Interviewer: The target is an OmpR/PhoB-type domain-containing protein from Chloroflexota: MPEAFQPGTSPAGRLVLDPLSRRVWVAGTEVNPALSVPQFRLLEALYNHRGSVVARQDLVVAVWGDEEATGVSEQALDALVRRLRDRLAGLDRSHDYLLTVRGYGLRLDNPPARS

The starting nanobody, numbered sequentially like the target, is: QVQLVESGGGLVQVGGSLRLSCVVSGSISSLGTMGWYRQAPGKRREMVADIFSNGDTEYAGSVKGRFTISRDNAKKTSYLQMNNVKPEDTGVYYCRLGQLRNYWGQGTQVTVSS

A model of the two together, with the target as the first chain:
Amino acid sequence: MPEAFQPGTSPAGRLVLDPLSRRVWVAGTEVNPALSVPQFRLLEALYNHRGSVVARQDLVVAVWGDEEATGVSEQALDALVRRLRDRLAGLDRSHDYLLTVRGYGLRLDNPPARS
Amino acid sequence: QVQLVESGGGLVQVGGSLRLSCVVSGSISSLGTMGWYRQAPGKRREMVADIFSNGDTEYAGSVKGRFTISRDNAKKTSYLQMNNVKPEDTGVYYCRLGQLRNYWGQGTQVTVSS
């Protein structure tokens, strides 16, 4: 676990993202190989909103940028979400971190780290 | 565009107190996570404190119990109250806004002297 990046005694979420090193841990295991740039941007946007719903169009902007967002198909975002979900599930099969909120967007469901 | 402006840095004596402020300006639909990082000479920038949109806080172990982060969403401002400062707290303090992307301020110097 990357204890050097954690606040010493405070419970952290089961998923940890460090925006400086762009490293990610799930249930104490570092994601390796690293997430692709699009996967990281998607996860970071959700992580920064700590469980609030992020609209699909905002996620497209977060991943591909303002200028390219208008050309991104619905299928492109869905494929990226599926790939990110698979990466996270490979490290923690007990929890689905990416929740779809039908008609609105996605949110990160980041439970507390296990004792 | 989104700009972050820090204030409140300066010289403080060991054991003293200092309060940093960070005001977010520009067009932004939501604030997300607000935070403070610091960088001492010759070291990497490190997390100091984060305050999440739901009010939860996280602190680096080295500052827990001495520093308090807070936010005023109406003023788009975060605050870092630094109490009982130590020489190790010397560095440039950067505010961060974690939204769809990360936004950073230009930094404010805090120098702890005996």

Designer: All structures and binding outcomes here are predictions from modeled interfaces, not measurements.

Interviewer: What happens when the binder's phenylalanine 52 goes to glutamine and leucine 100 to arginine?

Designer: A large predicted loss. Phe52 in CDR2 lies against target Arg50, and Leu100 in CDR3 against target Asp58 and Ala62. With both made polar, the model cannot place the binder reliably, perhaps because those surfaces need nonpolar cover.

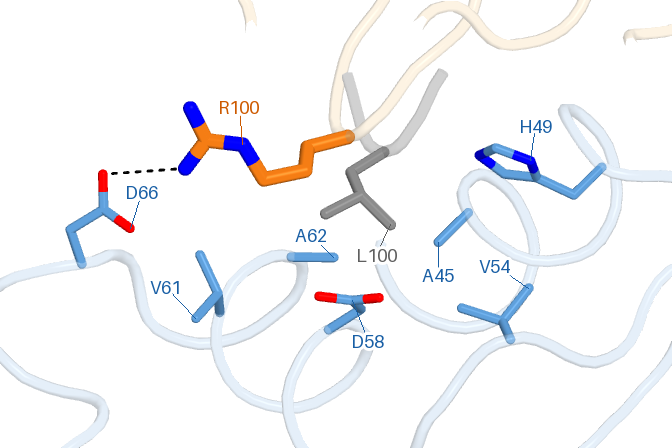
Leucine 100 to arginine near target Asp58 and Ala62, with the old side chain gray, the new one orange and target residues blue. These views use one predicted model apiece and draw its polar contacts as dashes; the description keeps to bonds found in a majority of the models.

Interviewer: And threonine 33 to serine, with glycine 98 to asparagine?

Designer: That falls far behind in the prediction. Thr33 in CDR1 hydrogen-bonds to target Asn48, which Gly98 in CDR3 grazes. No dependable pose remains. Losing a methyl group or crowding Asn48 could be responsible.

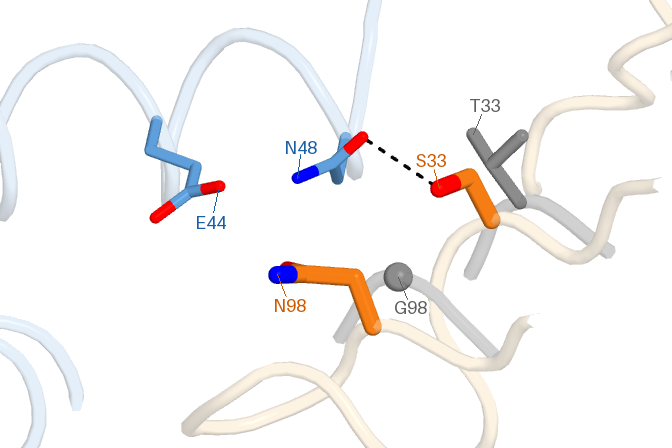
Threonine 33 to serine and glycine 98 to asparagine, with target Glu44 and Asn48.

Interviewer: How about threonine 57 to isoleucine and glutamate 58 to glycine?

Designer: A predicted gain, and this becomes the parent sequence. Both CDR2 positions remain marginal: Ile57 now brushes target Pro11, and Gly58 brushes target Ser10. Nearby, though, the binder's Phe52 reaches target Tyr47, while its Asn54 packs against target Arg50 and its Asp56 forms a salt bridge there. The swaps may let the loop settle better.

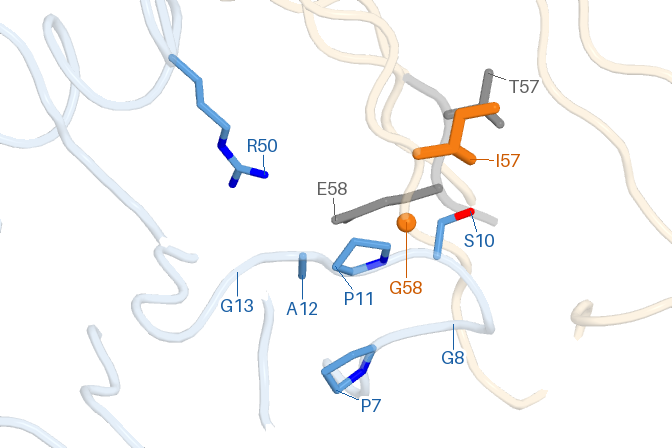
Threonine 57 to isoleucine and glutamate 58 to glycine, near target Ser10, Pro11 and Arg50.

Interviewer: Suppose phenylalanine 52 goes to tyrosine, asparagine 54 to glutamine and isoleucine 57 to valine?

Designer: The candidate comes out behind in the prediction. Val57 gains a backbone hydrogen bond to target Ser10, but Tyr52 loses target Tyr47, and Gln54 leaves target Arg50 to skim Gly51. The lost packing may outweigh the new bond.

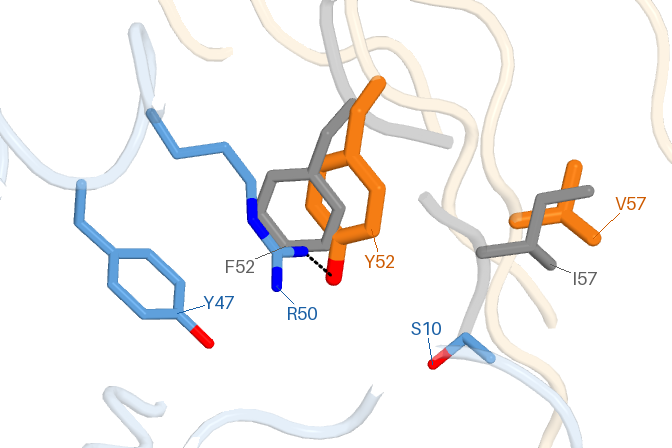
Phenylalanine 52 to tyrosine and isoleucine 57 to valine, with target Ser10, Tyr47 and Arg50.

Interviewer: What about asparagine 102 to proline alone?

Designer: It is predicted to be very harmful. Asn102 in CDR3 hydrogen-bonds to target Glu44. Proline cannot donate that bond and constrains the backbone, either of which might explain why the pose becomes uncertain.

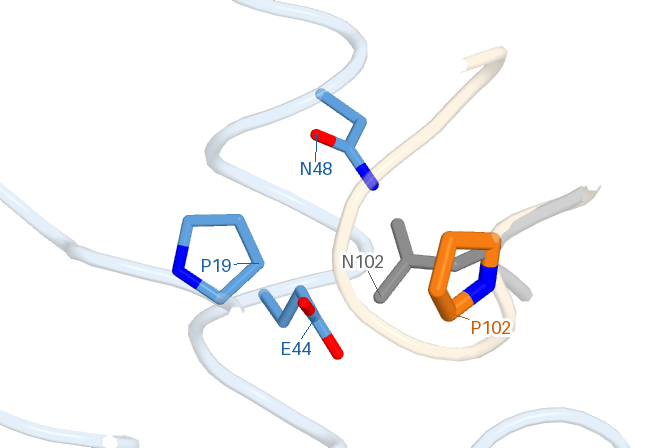
Asparagine 102 to proline, laid onto the parent's pose, with target Pro19, Glu44 and Asn48.

Interviewer: Aspartate 56 to lysine, glutamine 99 to glutamate and leucine 100 to histidine?

Designer: The predicted loss is large, with no trustworthy placement. Lysine puts a positive charge where aspartate pairs with target Arg50, which probably repels. But Gln99, whose backbone bonds to target Asn48, and the nonpolar Leu100 change too, so the cause is unresolved.

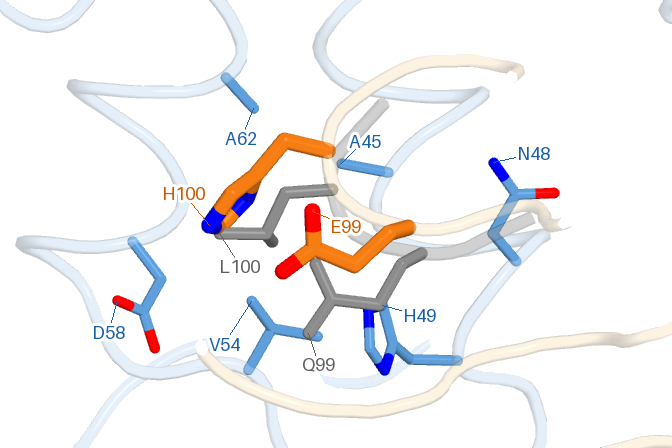
Glutamine 99 to glutamate and leucine 100 to histidine, near target Asn48, His49, Asp58 and Ala62.

Interviewer: Phenylalanine 52 to leucine, plus asparagine 102 to aspartate?

Designer: Far behind in the prediction, and the model finds no convincing complex. Leucine removes the ring resting on target Tyr47 and Arg50, while aspartate replaces a hydrogen-bond donor with a negative charge beside target Glu44. Either could hurt.

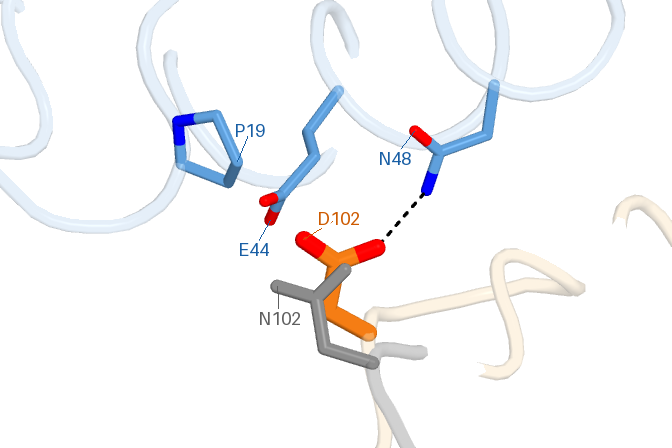
Asparagine 102 to aspartate, with target Pro19, Glu44 and Asn48.

Interviewer: What if isoleucine 57 returns to threonine and glycine 58 to glutamate, while asparagine 102 goes to glutamine?

Designer: That brings a heavy predicted loss and an unreliable pose. The starting design docks with Thr57 and Glu58, so suspicion falls on Gln102, whose longer side chain may misplace the amide that bonds to target Glu44.

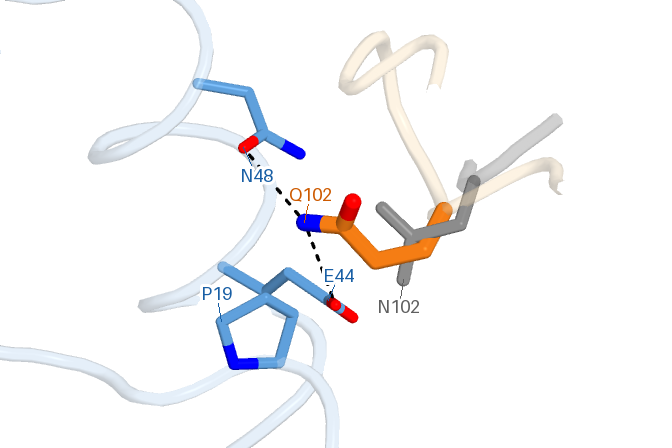
Asparagine 102 to glutamine, with target Pro19, Glu44 and Asn48.

Interviewer: And glutamine 99 to asparagine?

Designer: It is predicted to be harmless but no improvement, so the parent sequence stays. The hydrogen bond to target Asn48 survives, presumably because it uses the binder's backbone. Elsewhere, binder Ser30 gains a bond to target His49, while binder Asn54 loses its packing on target Arg50.

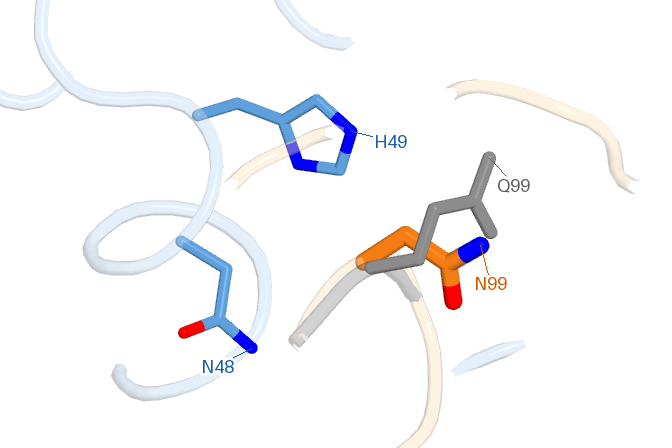
Glutamine 99 to asparagine, with target Asn48 and His49.

Interviewer: Threonine 33 to valine?

Designer: Valine comes out ahead in the prediction and joins the parent sequence. It keeps the backbone-to-backbone bond with target Asn48 and trades threonine's side-chain hydrogen bond for packing on that residue, though binder Asn54 loosens from target Arg50. The two side chains are similar in shape, which suggests that nonpolar contact matters more here than the hydroxyl.

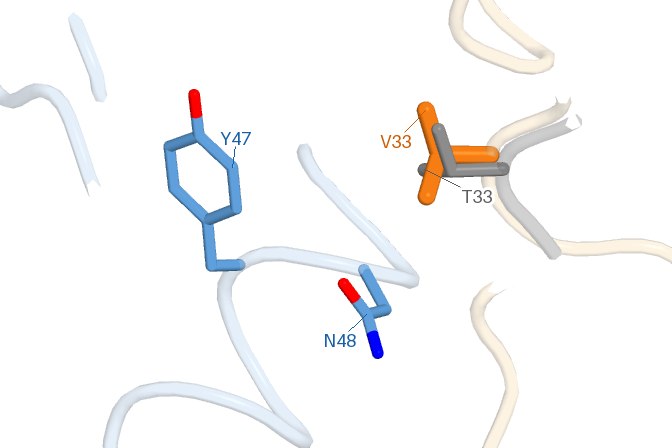
Threonine 33 to valine, with target Tyr47 and Asn48.

Interviewer: How does asparagine 102 to tyrosine fare?

Designer: It is a steep predicted loss. Tyrosine packs against target Pro19, Glu44 and Asn48 and hydrogen-bonds to Asn48. However, the bond to Glu44 disappears, and binder Arg96 loses contact with Pro19. The new contacts apparently cannot replace the old ones.

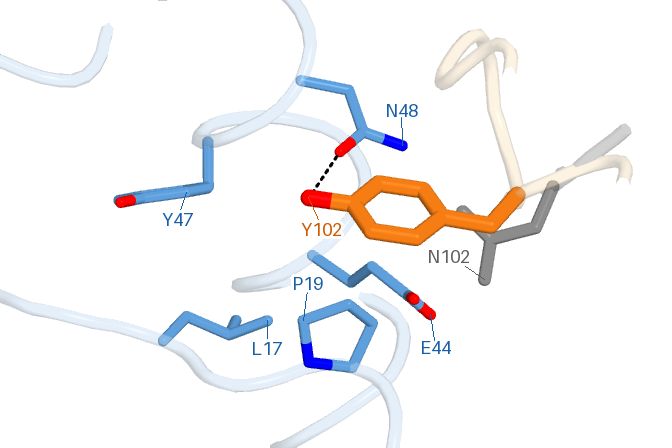
Asparagine 102 to tyrosine, near target Pro19, Glu44 and Asn48.

Interviewer: Serine 53 to arginine, aspartate 56 to leucine and glycine 98 to methionine?

Designer: Together they are predicted to be very harmful, leaving no credible pose. The salt bridge to target Arg50 is removed, and a positive charge replaces the serine that grazes it. Methionine also adds bulk near target Asn48. Any of these could contribute.

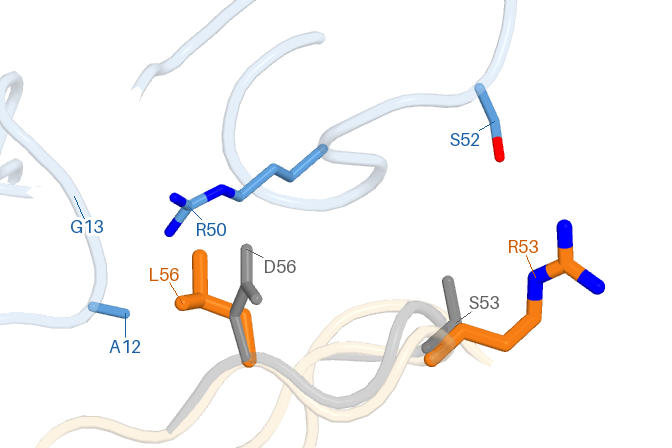
Serine 53 to arginine and aspartate 56 to leucine, laid onto the parent's pose, near target Arg50 and Ser52.

Interviewer: Asparagine 102 to glycine?

Designer: A predicted loss, though milder than with proline or tyrosine. Glycine makes no stable contact with the target. Binder Arg96 forms a salt bridge with target Glu44 instead, which may partly compensate for the missing hydrogen bond.

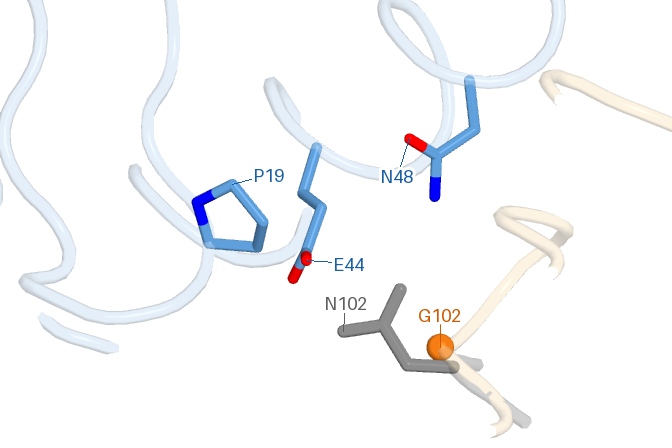
Asparagine 102 to glycine, with target Pro19, Glu44 and Asn48.

Interviewer: Tyrosine 59 to lysine, glycine 98 to alanine and glutamine 99 to arginine?

Designer: This candidate lands far behind in the prediction, and its placement is doubtful. In the parent sequence, Tyr59 in CDR2 pairs backbones with target Ser10, while Gln99 bonds to target Asn48 and rests on His49. Crowding at position 98 is plausible, but no swap is isolated.

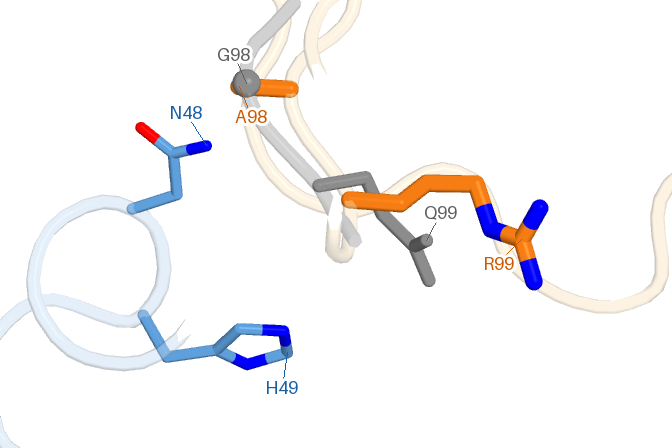
Glycine 98 to alanine and glutamine 99 to arginine, with target Asn48 and His49.

Interviewer: Asparagine 54 to tyrosine, aspartate 56 to glutamate and leucine 100 to phenylalanine?

Designer: They are predicted to be helpful, and all enter the parent sequence. Where asparagine only skims target Arg50, Tyr54 packs on target Gly51 and hydrogen-bonds to Ser52. Glu56 preserves the salt bridge. Phe100 keeps target Asp58 and Ala62 and extends to Ala45, His49 and Val54, a partly nonpolar patch that should suit a broad ring. The gain belongs to the combination.

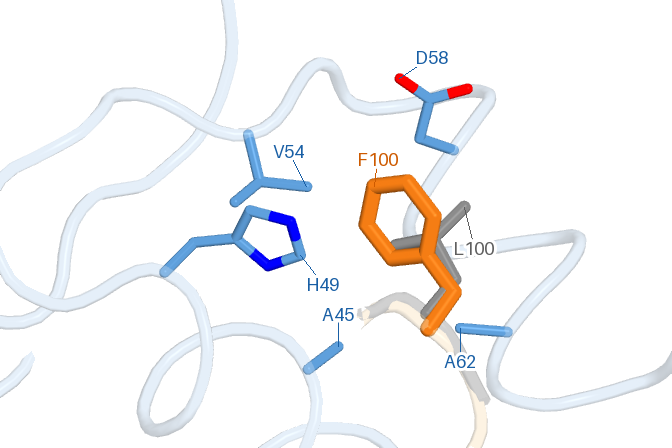
Leucine 100 to phenylalanine, with target Ala45, His49, Val54, Asp58 and Ala62.

Interviewer: Serine 30 to aspartate, glycine 58 to threonine and arginine 96 to lysine?

Designer: A large predicted loss, and the binder shifts. Ser30 in CDR1 bonds to target His49, whereas aspartate sits near the like-charged target Asp58. Lys96 in CDR3 lacks arginine's bond to target Asn48, although binder Asn102 picks one up. Thr58 only brushes target Ala12, and binder Tyr59 and Lys64 let go of target Ser10. Repulsion and lost anchoring may both contribute.

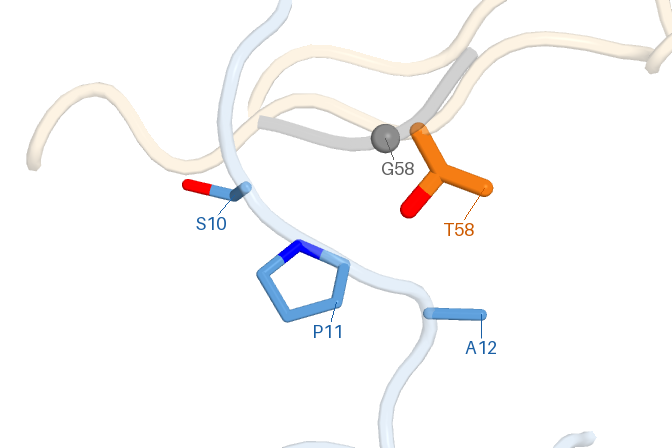
Glycine 58 to threonine, with target Ser10, Pro11 and Ala12.

Interviewer: Phenylalanine 52 to tyrosine, with tyrosine 59 to serine?

Designer: The pair comes out behind in the prediction. Tyr52 keeps target Arg50 but exchanges Ala12 and Tyr47 for Asn48. Ser59 pairs backbones with target Thr9 instead of Ser10, and binder Tyr54 loses its bond to target Ser52. Both Tyr52 candidates lose Tyr47, hinting that the hydroxyl fits poorly, though each carries other swaps.

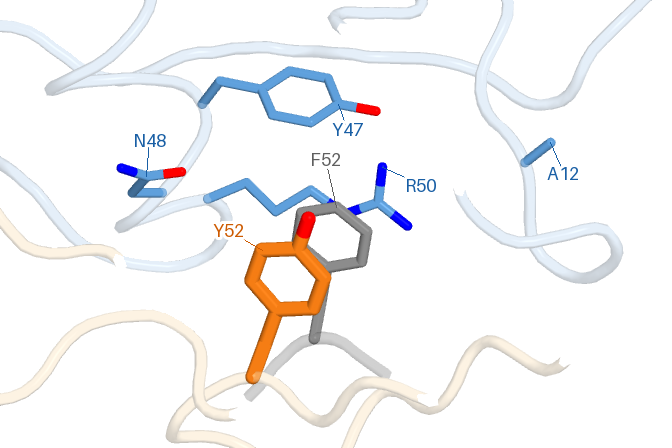
Phenylalanine 52 to tyrosine, with target Ala12, Tyr47, Asn48 and Arg50.

Interviewer: Which design is best overall?

Designer: The one carrying Val33, Tyr54, Glu56, Ile57, Gly58 and Phe100. It is far ahead of the start in the prediction, with a confidently modeled interface: QVQLVESGGGLVQVGGSLRLSCVVSGSISSLGVMGWYRQAPGKRREMVADIFSYGEIGYAGSVKGRFTISRDNAKKTSYLQMNNVKPEDTGVYYCRLGQFRNYWGQGTQVTVSS

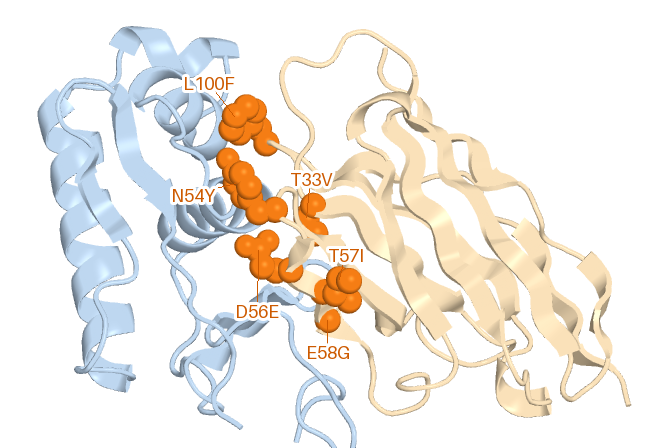
The final complex, with the target pale blue, the binder pale orange and side chains that differ from the start as orange spheres.

Interviewer: What does this target want from a binder?

Designer: Around target Asn48, the predictions favor valine at binder position 33, with hydrogen bonds from Arg96 and the backbone of residue 99, where glutamine or asparagine serves. For target Glu44, they favor Asn102 over every replacement tried. Around target Arg50, they favor Phe52 and an acidic residue at 56. Tyr54, reaching target Ser52, and Phe100, covering the patch around target Ala62, are favored as part of a combination, as are Ile57 and Gly58. The binder's Tyr59 backbone holds target Ser10, and its framework residues Tyr37, Arg45 and Trp104 pack on target Leu20 from the start.

The predictions argue against replacing Asn102. More tentatively, because those swaps come in groups, they disfavor enlarging Gly98, replacing Phe52, making position 100 polar, and placing like charges near target Arg50, Glu44 or Asp58.